# Mutating a minibinder against the kinase At1g61500

Our target is the G-type lectin S-receptor-like serine/threonine-protein kinase At1g61500, from fabids.

Target sequence: MMCVNGLKSATTATNNELIWTSTNLKRGDDQPELHFFELDSVLIATNKFSITNKLGQGGFGHVYKGQLHGKEVAVKRLSSSSSQDDEEFRNEMILISKLQHRNLLKLVGCCIEIEEKLLIYEFMLNKSLDTFIFDDRRREELDWVIRFNIIDGIARGLVYLHRDSSLRVIHRDLKASNILLDEKMTPKIF

Starting minibinder: SRRRDRDDRLFKELLERLLEKSQRIDEMFVAFGGDIDDDEYEEPVDYVQREARKAFAEALRRR

Every structure and binding change we discuss comes from a model's assessment of the interface, so all are computed and none measured.

## F11Q/V30N

We begin with binder F11, nestled among the target's L129, I133, R147 and I151, and binder V30, which grazes target R172. Predicted binding by F11Q/V30N falls far behind that of the starting design, our baseline. No reliable pose emerges. I suspect glutamine suits that greasy patch poorly, though we cannot separate the two mutations.

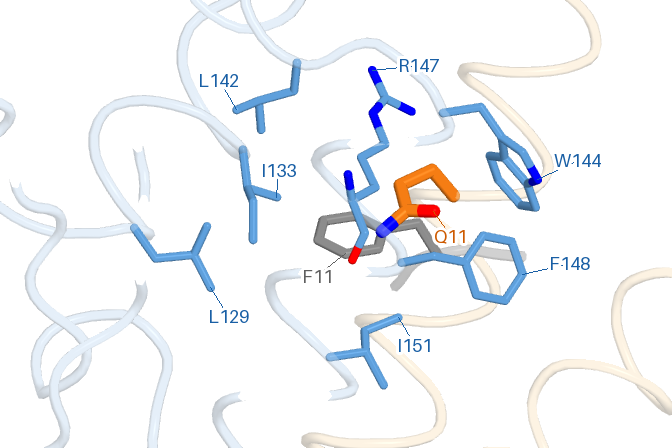
F11Q, with the old side chain gray, the new one orange and target residues, including L129, I133 and I151, blue. These views use one predicted model apiece and draw its polar contacts as dashes; the discussion ignores those that don't recur across predictions.

## F11H/L18F

This candidate changes F11 again, along with L18, which rests on the target's I154, A155 and L158. Introduced into the binder, F11H/L18F severely compromises predicted affinity. The model cannot place it with confidence. Histidine keeps a ring but may be too polar, and phenylalanine could crowd position 18.

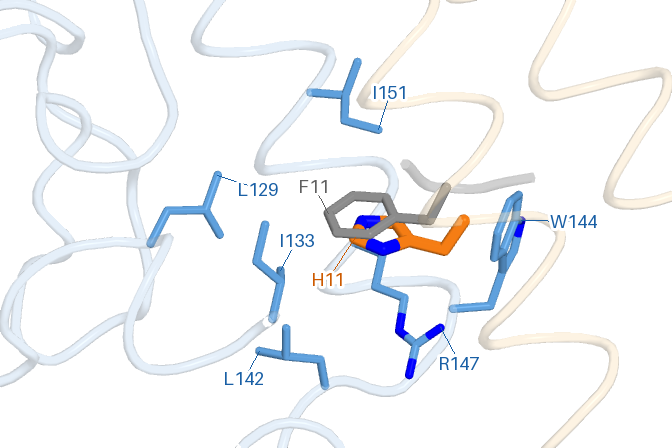
F11H beside target L129, I133, R147 and I151.

## K12E

Binder K12 leans on target I133. Relative to the baseline, K12E makes the modelled interaction neither stronger nor weaker. Glutamate still touches I133, and binder Y41 picks up target R163. Charge seems to matter little here, and we keep lysine.

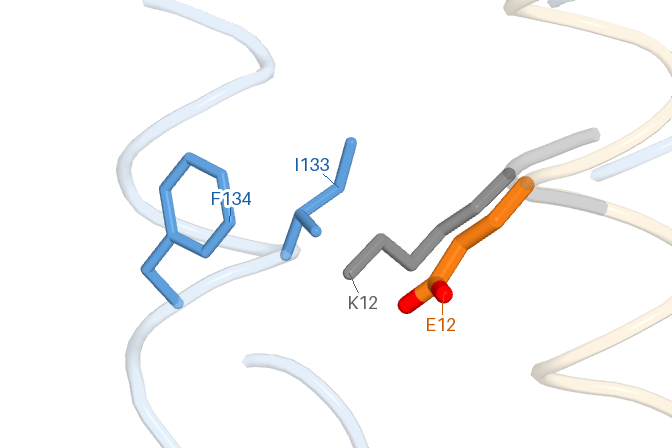
K12E near target I133 and F134.

## D8Y/L15S

Binder D8 forms salt bridges with target R139 and R147, while L15 sits against target L129. Following D8Y/L15S, the binder is expected to hold the target far less tightly. We get no dependable pose to inspect. The pair removes both a charge and a hydrophobic side chain, and either might contribute.

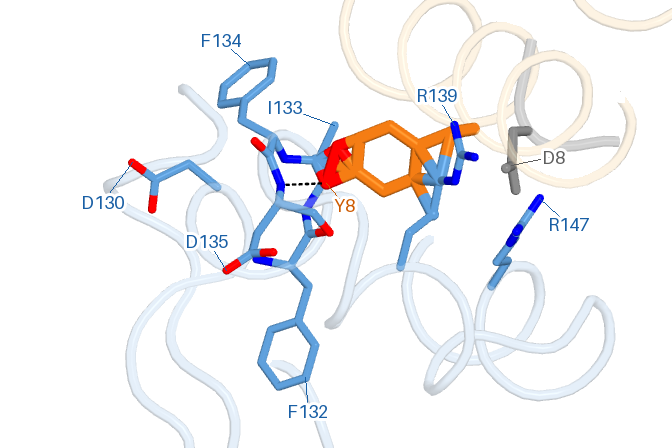
D8Y with target I133, R139 and R147.

## F29R/V48T

Binder F29 lies on target I170, and V48 only brushes target I151 and A155. Next to the baseline, F29R/V48T is predicted to bind about equally well. Arginine hydrogen bonds to target H162, threonine makes no lasting contact, and binder R53 gains target F148. Polar contacts may be compensating for lost packing. The baseline stands.

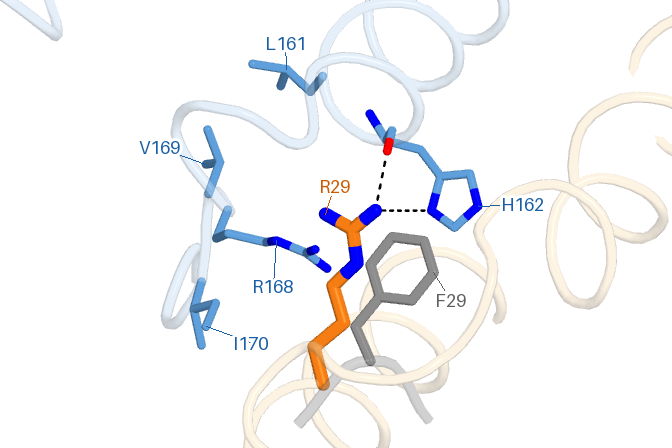
F29R near target H162 and I170.

## L19F

Now take binder L19, which touches target L174 and K175. Computed binding by L19F surpasses that of the baseline. Phenylalanine keeps those neighbors and also reaches A176 and I179, so the larger ring probably fills space that leucine leaves open. We carry L19F forward.

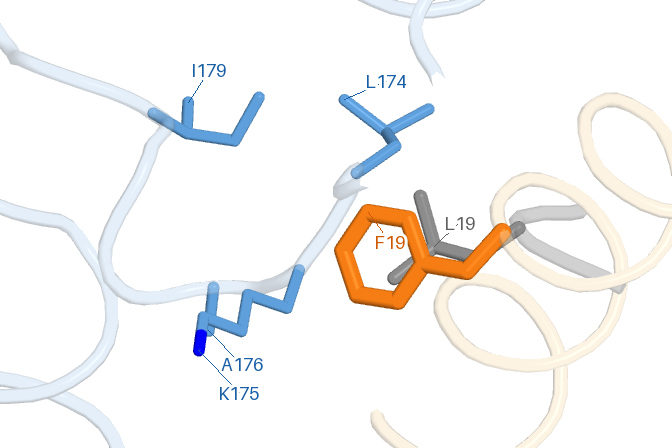
L19F among target L174, K175, A176 and I179.

## L15D/Q49F

In this baseline, L15 contacts target L129 and I151, while Q49 hydrogen bonds to target D152 and rests on A155. With L15D/Q49F, predicted affinity is badly compromised, and no convincing pose appears. Placing a charge among hydrophobic residues is likely costly, and phenylalanine cannot supply the hydrogen bond to D152.

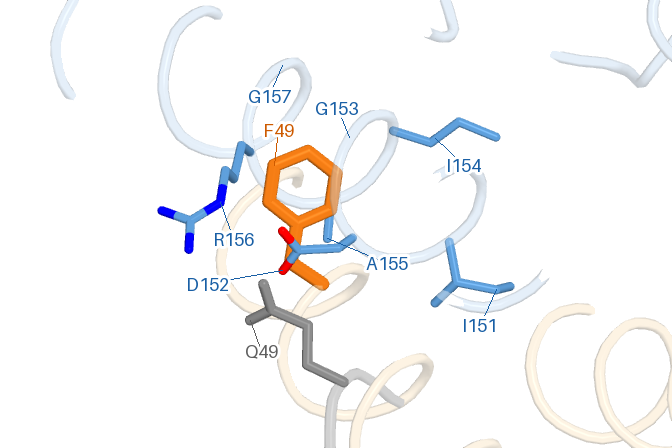
Q49F, laid onto the earlier design's pose, near target D152, A155 and R156.

## S22N/Y41W

Binder S22 hydrogen bonds to the backbone of target H171 and touches L174; Y41 lies against target H162 and R163. S22N/Y41W leaves the predicted interaction about as strong as the baseline's. Asparagine reproduces serine's contacts, while tryptophan trades R163 for L158 and binder I25 loses H162. It looks like an even exchange, and we adopt neither mutation.

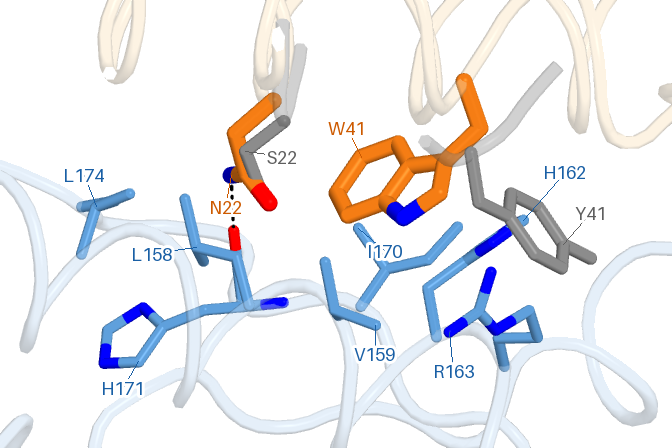
S22N/Y41W with target L158, H162, H171 and L174.

## D8L/Y41T

Here we revisit D8, paired with target R139 and R147, and Y41, on target H162 and R163. Following D8L/Y41T, the binder should grip less tightly, the model predicts. Leucine touches R139 without salt bridges, and threonine has no stable partner. Either loss could matter, and a new backbone hydrogen bond from binder G34 to target R168 apparently cannot compensate.

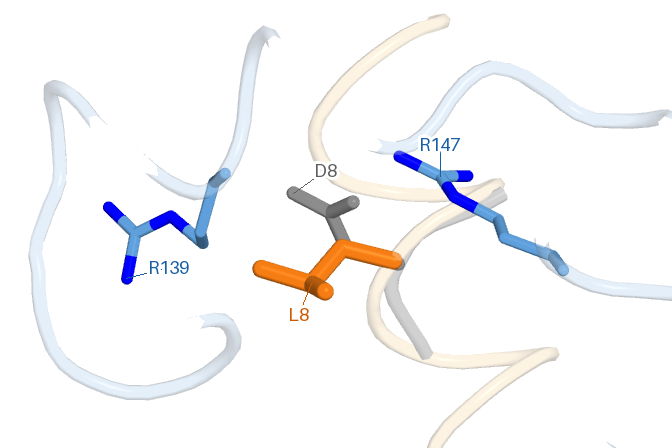
D8L beside target R139 and R147.

## D26R/R53K

Binder D26 touches target I170 and forms a salt bridge with R172, while R53 rests on target F148. Next to the baseline, D26R/R53K is predicted to bind worse. Position 26 now puts positive charge beside R172, and lysine scarcely reaches F148. Repulsion and thinner packing are both plausible causes.

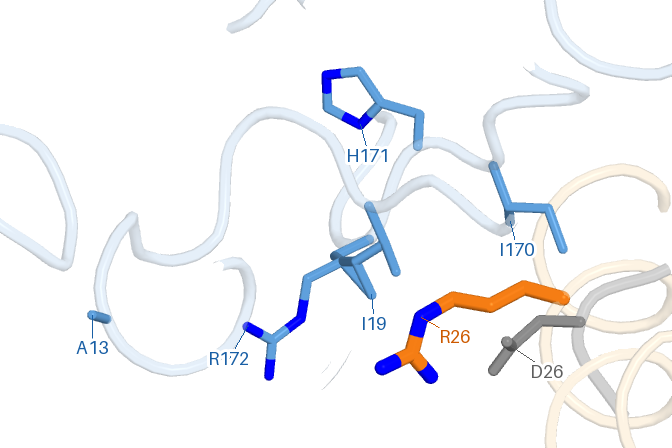
D26R near target I170, H171 and R172.

## Q23N

Binder Q23 has no consistent contact with the target. Modelled binding by Q23N resembles that of the baseline. Asparagine does touch target L174 and hydrogen bond to its backbone, so a new contact need not bring a predicted gain. The baseline is unchanged.

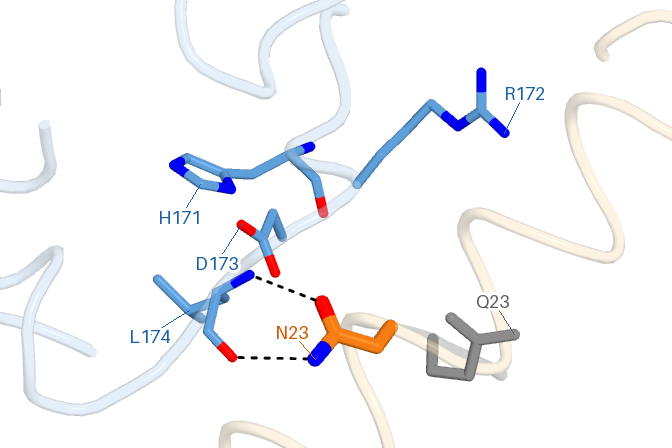
Q23N beside target R172, D173 and L174.

## Q49R/F56M

We return to Q49, hydrogen bonded to target D152, and add F56, which lies across target W144, V145 and F148. Introduced together, Q49R/F56M improves predicted affinity. Arginine forms a salt bridge with D152, despite the target's nearby R156, and methionine retains phenylalanine's partners. Binder Y41 also gains target L158 and V159. The salt bridge is an attractive explanation, but neither mutation is tested alone. Both enter the baseline.

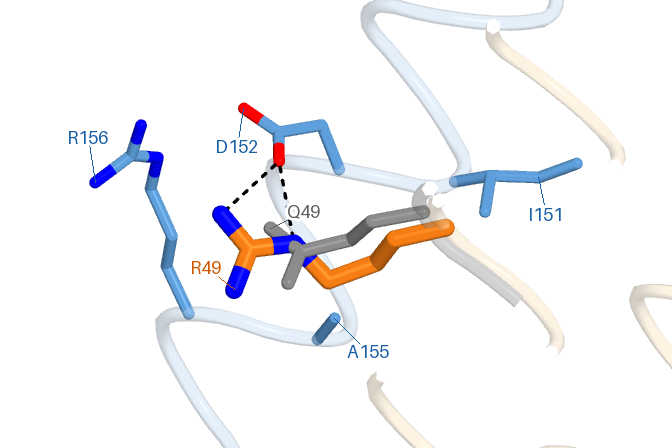
Q49R with target D152, A155 and R156.

## D8N/D26Y

Both aspartates form salt bridges, D8 with target R139 and R147, and D26 with target R172. Relative to the baseline, D8N/D26Y makes the computed interaction neither stronger nor weaker. The bridges vanish, yet asparagine still touches R139, and tyrosine covers I170 and R172. So those bridges appear dispensable in this setting, although we retain the aspartates.

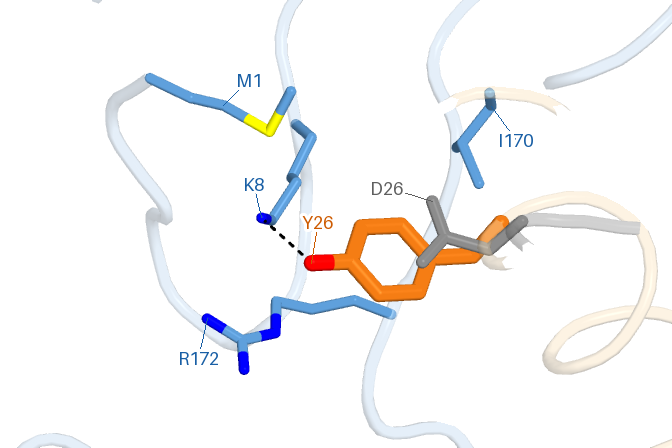
D26Y near target I170 and R172.

## S22R/Q23N

Binder S22 contacts the target's H171 backbone and L174, while Q23 remains unengaged. Following S22R/Q23N, the binder is expected to bind more tightly. Arginine lies along L158 and L174 and hydrogen bonds to the V169 backbone, despite approaching positively charged R168. Asparagine bonds to the backbone of D173 and L174, and binder R4 gains a salt bridge with target E140.

Remember that Q23N alone made no predicted difference on an earlier baseline. That points to arginine, or to the pair fastening this target loop together. We carry both forward.

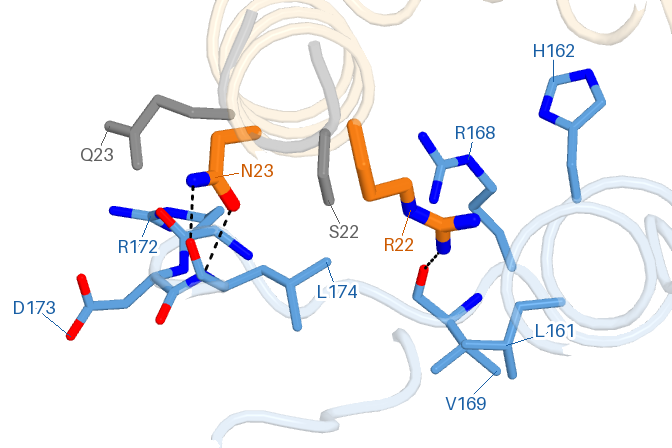
S22R/Q23N with target R168, V169, D173 and L174.

## V30W/L60F

Binder V30 now sits on target I170 and R172, and L60 on target V145. Next to the baseline, V30W/L60F is predicted to bind much worse. Tryptophan touches target M1 instead, phenylalanine finds no regular partner, and binder N23 loses some of its hold on the loop. These sites may not accommodate so much bulk, though we cannot say which is responsible.

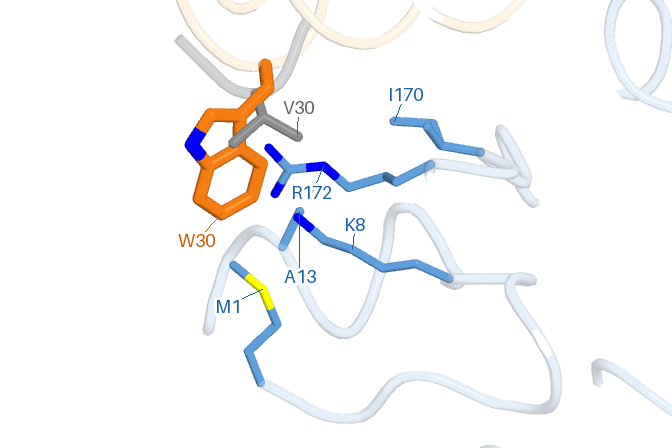
V30W near target M1, I170 and R172.

## D26E

By now, binder D26 forms a salt bridge with target R168, touches I170 and R172, and hydrogen bonds to the backbone of H171 and R172. Predicted binding by D26E trails that of the baseline. Glutamate keeps only R172, and binder R22 loses its bond to target V169. The charge is identical, so the extra length probably disturbs this network. Tyrosine was tolerated here, but before R22 and N23 arrived.

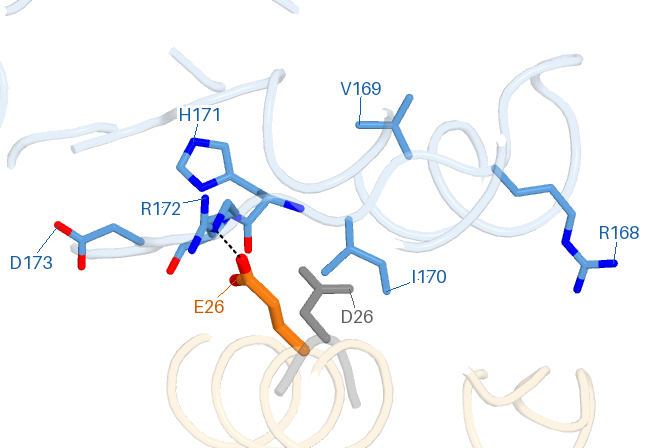
D26E beside target R168, I170, H171 and R172.

## L15Y

Binder L15 rests against target L129. Introduced by itself, L15Y severely compromises predicted affinity, leaving no trustworthy pose. Here we can attribute the effect to position 15. Taken with the serine and aspartate candidates, it suggests a snug hydrophobic site that tolerates polarity or extra bulk poorly.

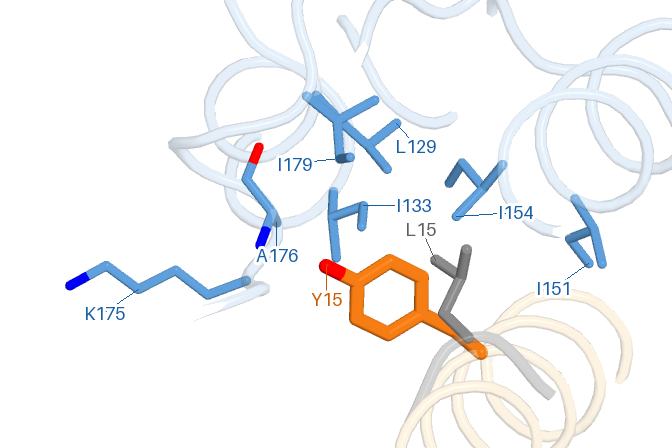
L15Y among target L129, I133, I151 and I154.

## V48T/R53N

Binder V48 skims target I151, and R53 lies on target F148. Relative to the baseline, V48T/R53N makes the predicted interaction far weaker. Both contacts persist, so local packing does not explain the drop. Further away, binder F11 loses target L129 and R22 loses its bond to target V169. V48T was tolerated in an earlier pairing, which casts suspicion on R53N without isolating it.

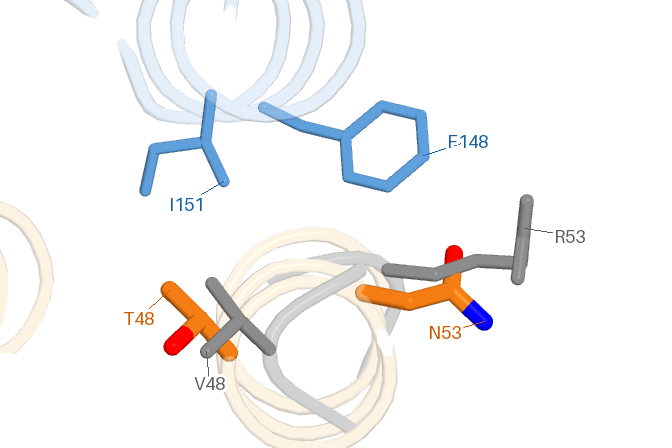
V48T/R53N near target F148 and I151.

## What this target wants

Our best design combines L19F, S22R, Q23N, Q49R and F56M. It is predicted to bind far better than the starting design, with a confidently modelled interface.

Final sequence: SRRRDRDDRLFKELLERLFEKRNRIDEMFVAFGGDIDDDEYEEPVDYVRREARKAMAEALRRR

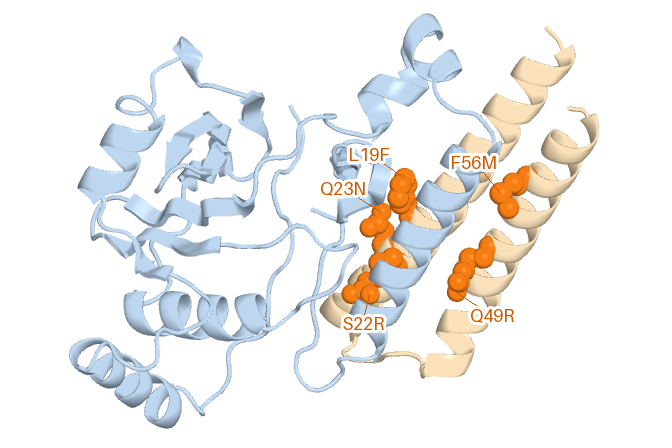
The final complex, with the target pale blue, the binder pale orange and side chains that differ from the start as orange spheres.

The predictions favor a hydrophobic face on the binder's first helix: F11 against target L129, I133 and I151, leucines at 15 and 18, and phenylalanine at 19 reaching target A176 and I179. Positions 15 and 19 have the clearest evidence, since each is mutated alone.

Along the target loop from R168 to L174, they favor R22, N23 and a short aspartate at 26, all hydrogen bonding to the backbone. On the second helix, they favor an aromatic at 41 near target H162, R49 facing D152, R53 on F148, and M56 over W144, though these preferences come from paired mutations. Charge at binder position 12 seems to matter little.

The predictions argue against polar residues at 11 or 15, glutamate or arginine at 26, bulky aromatics at 30 and 60 together, and pairings that shorten R53. Throughout, they favor a side chain that fits its site over one that is simply larger.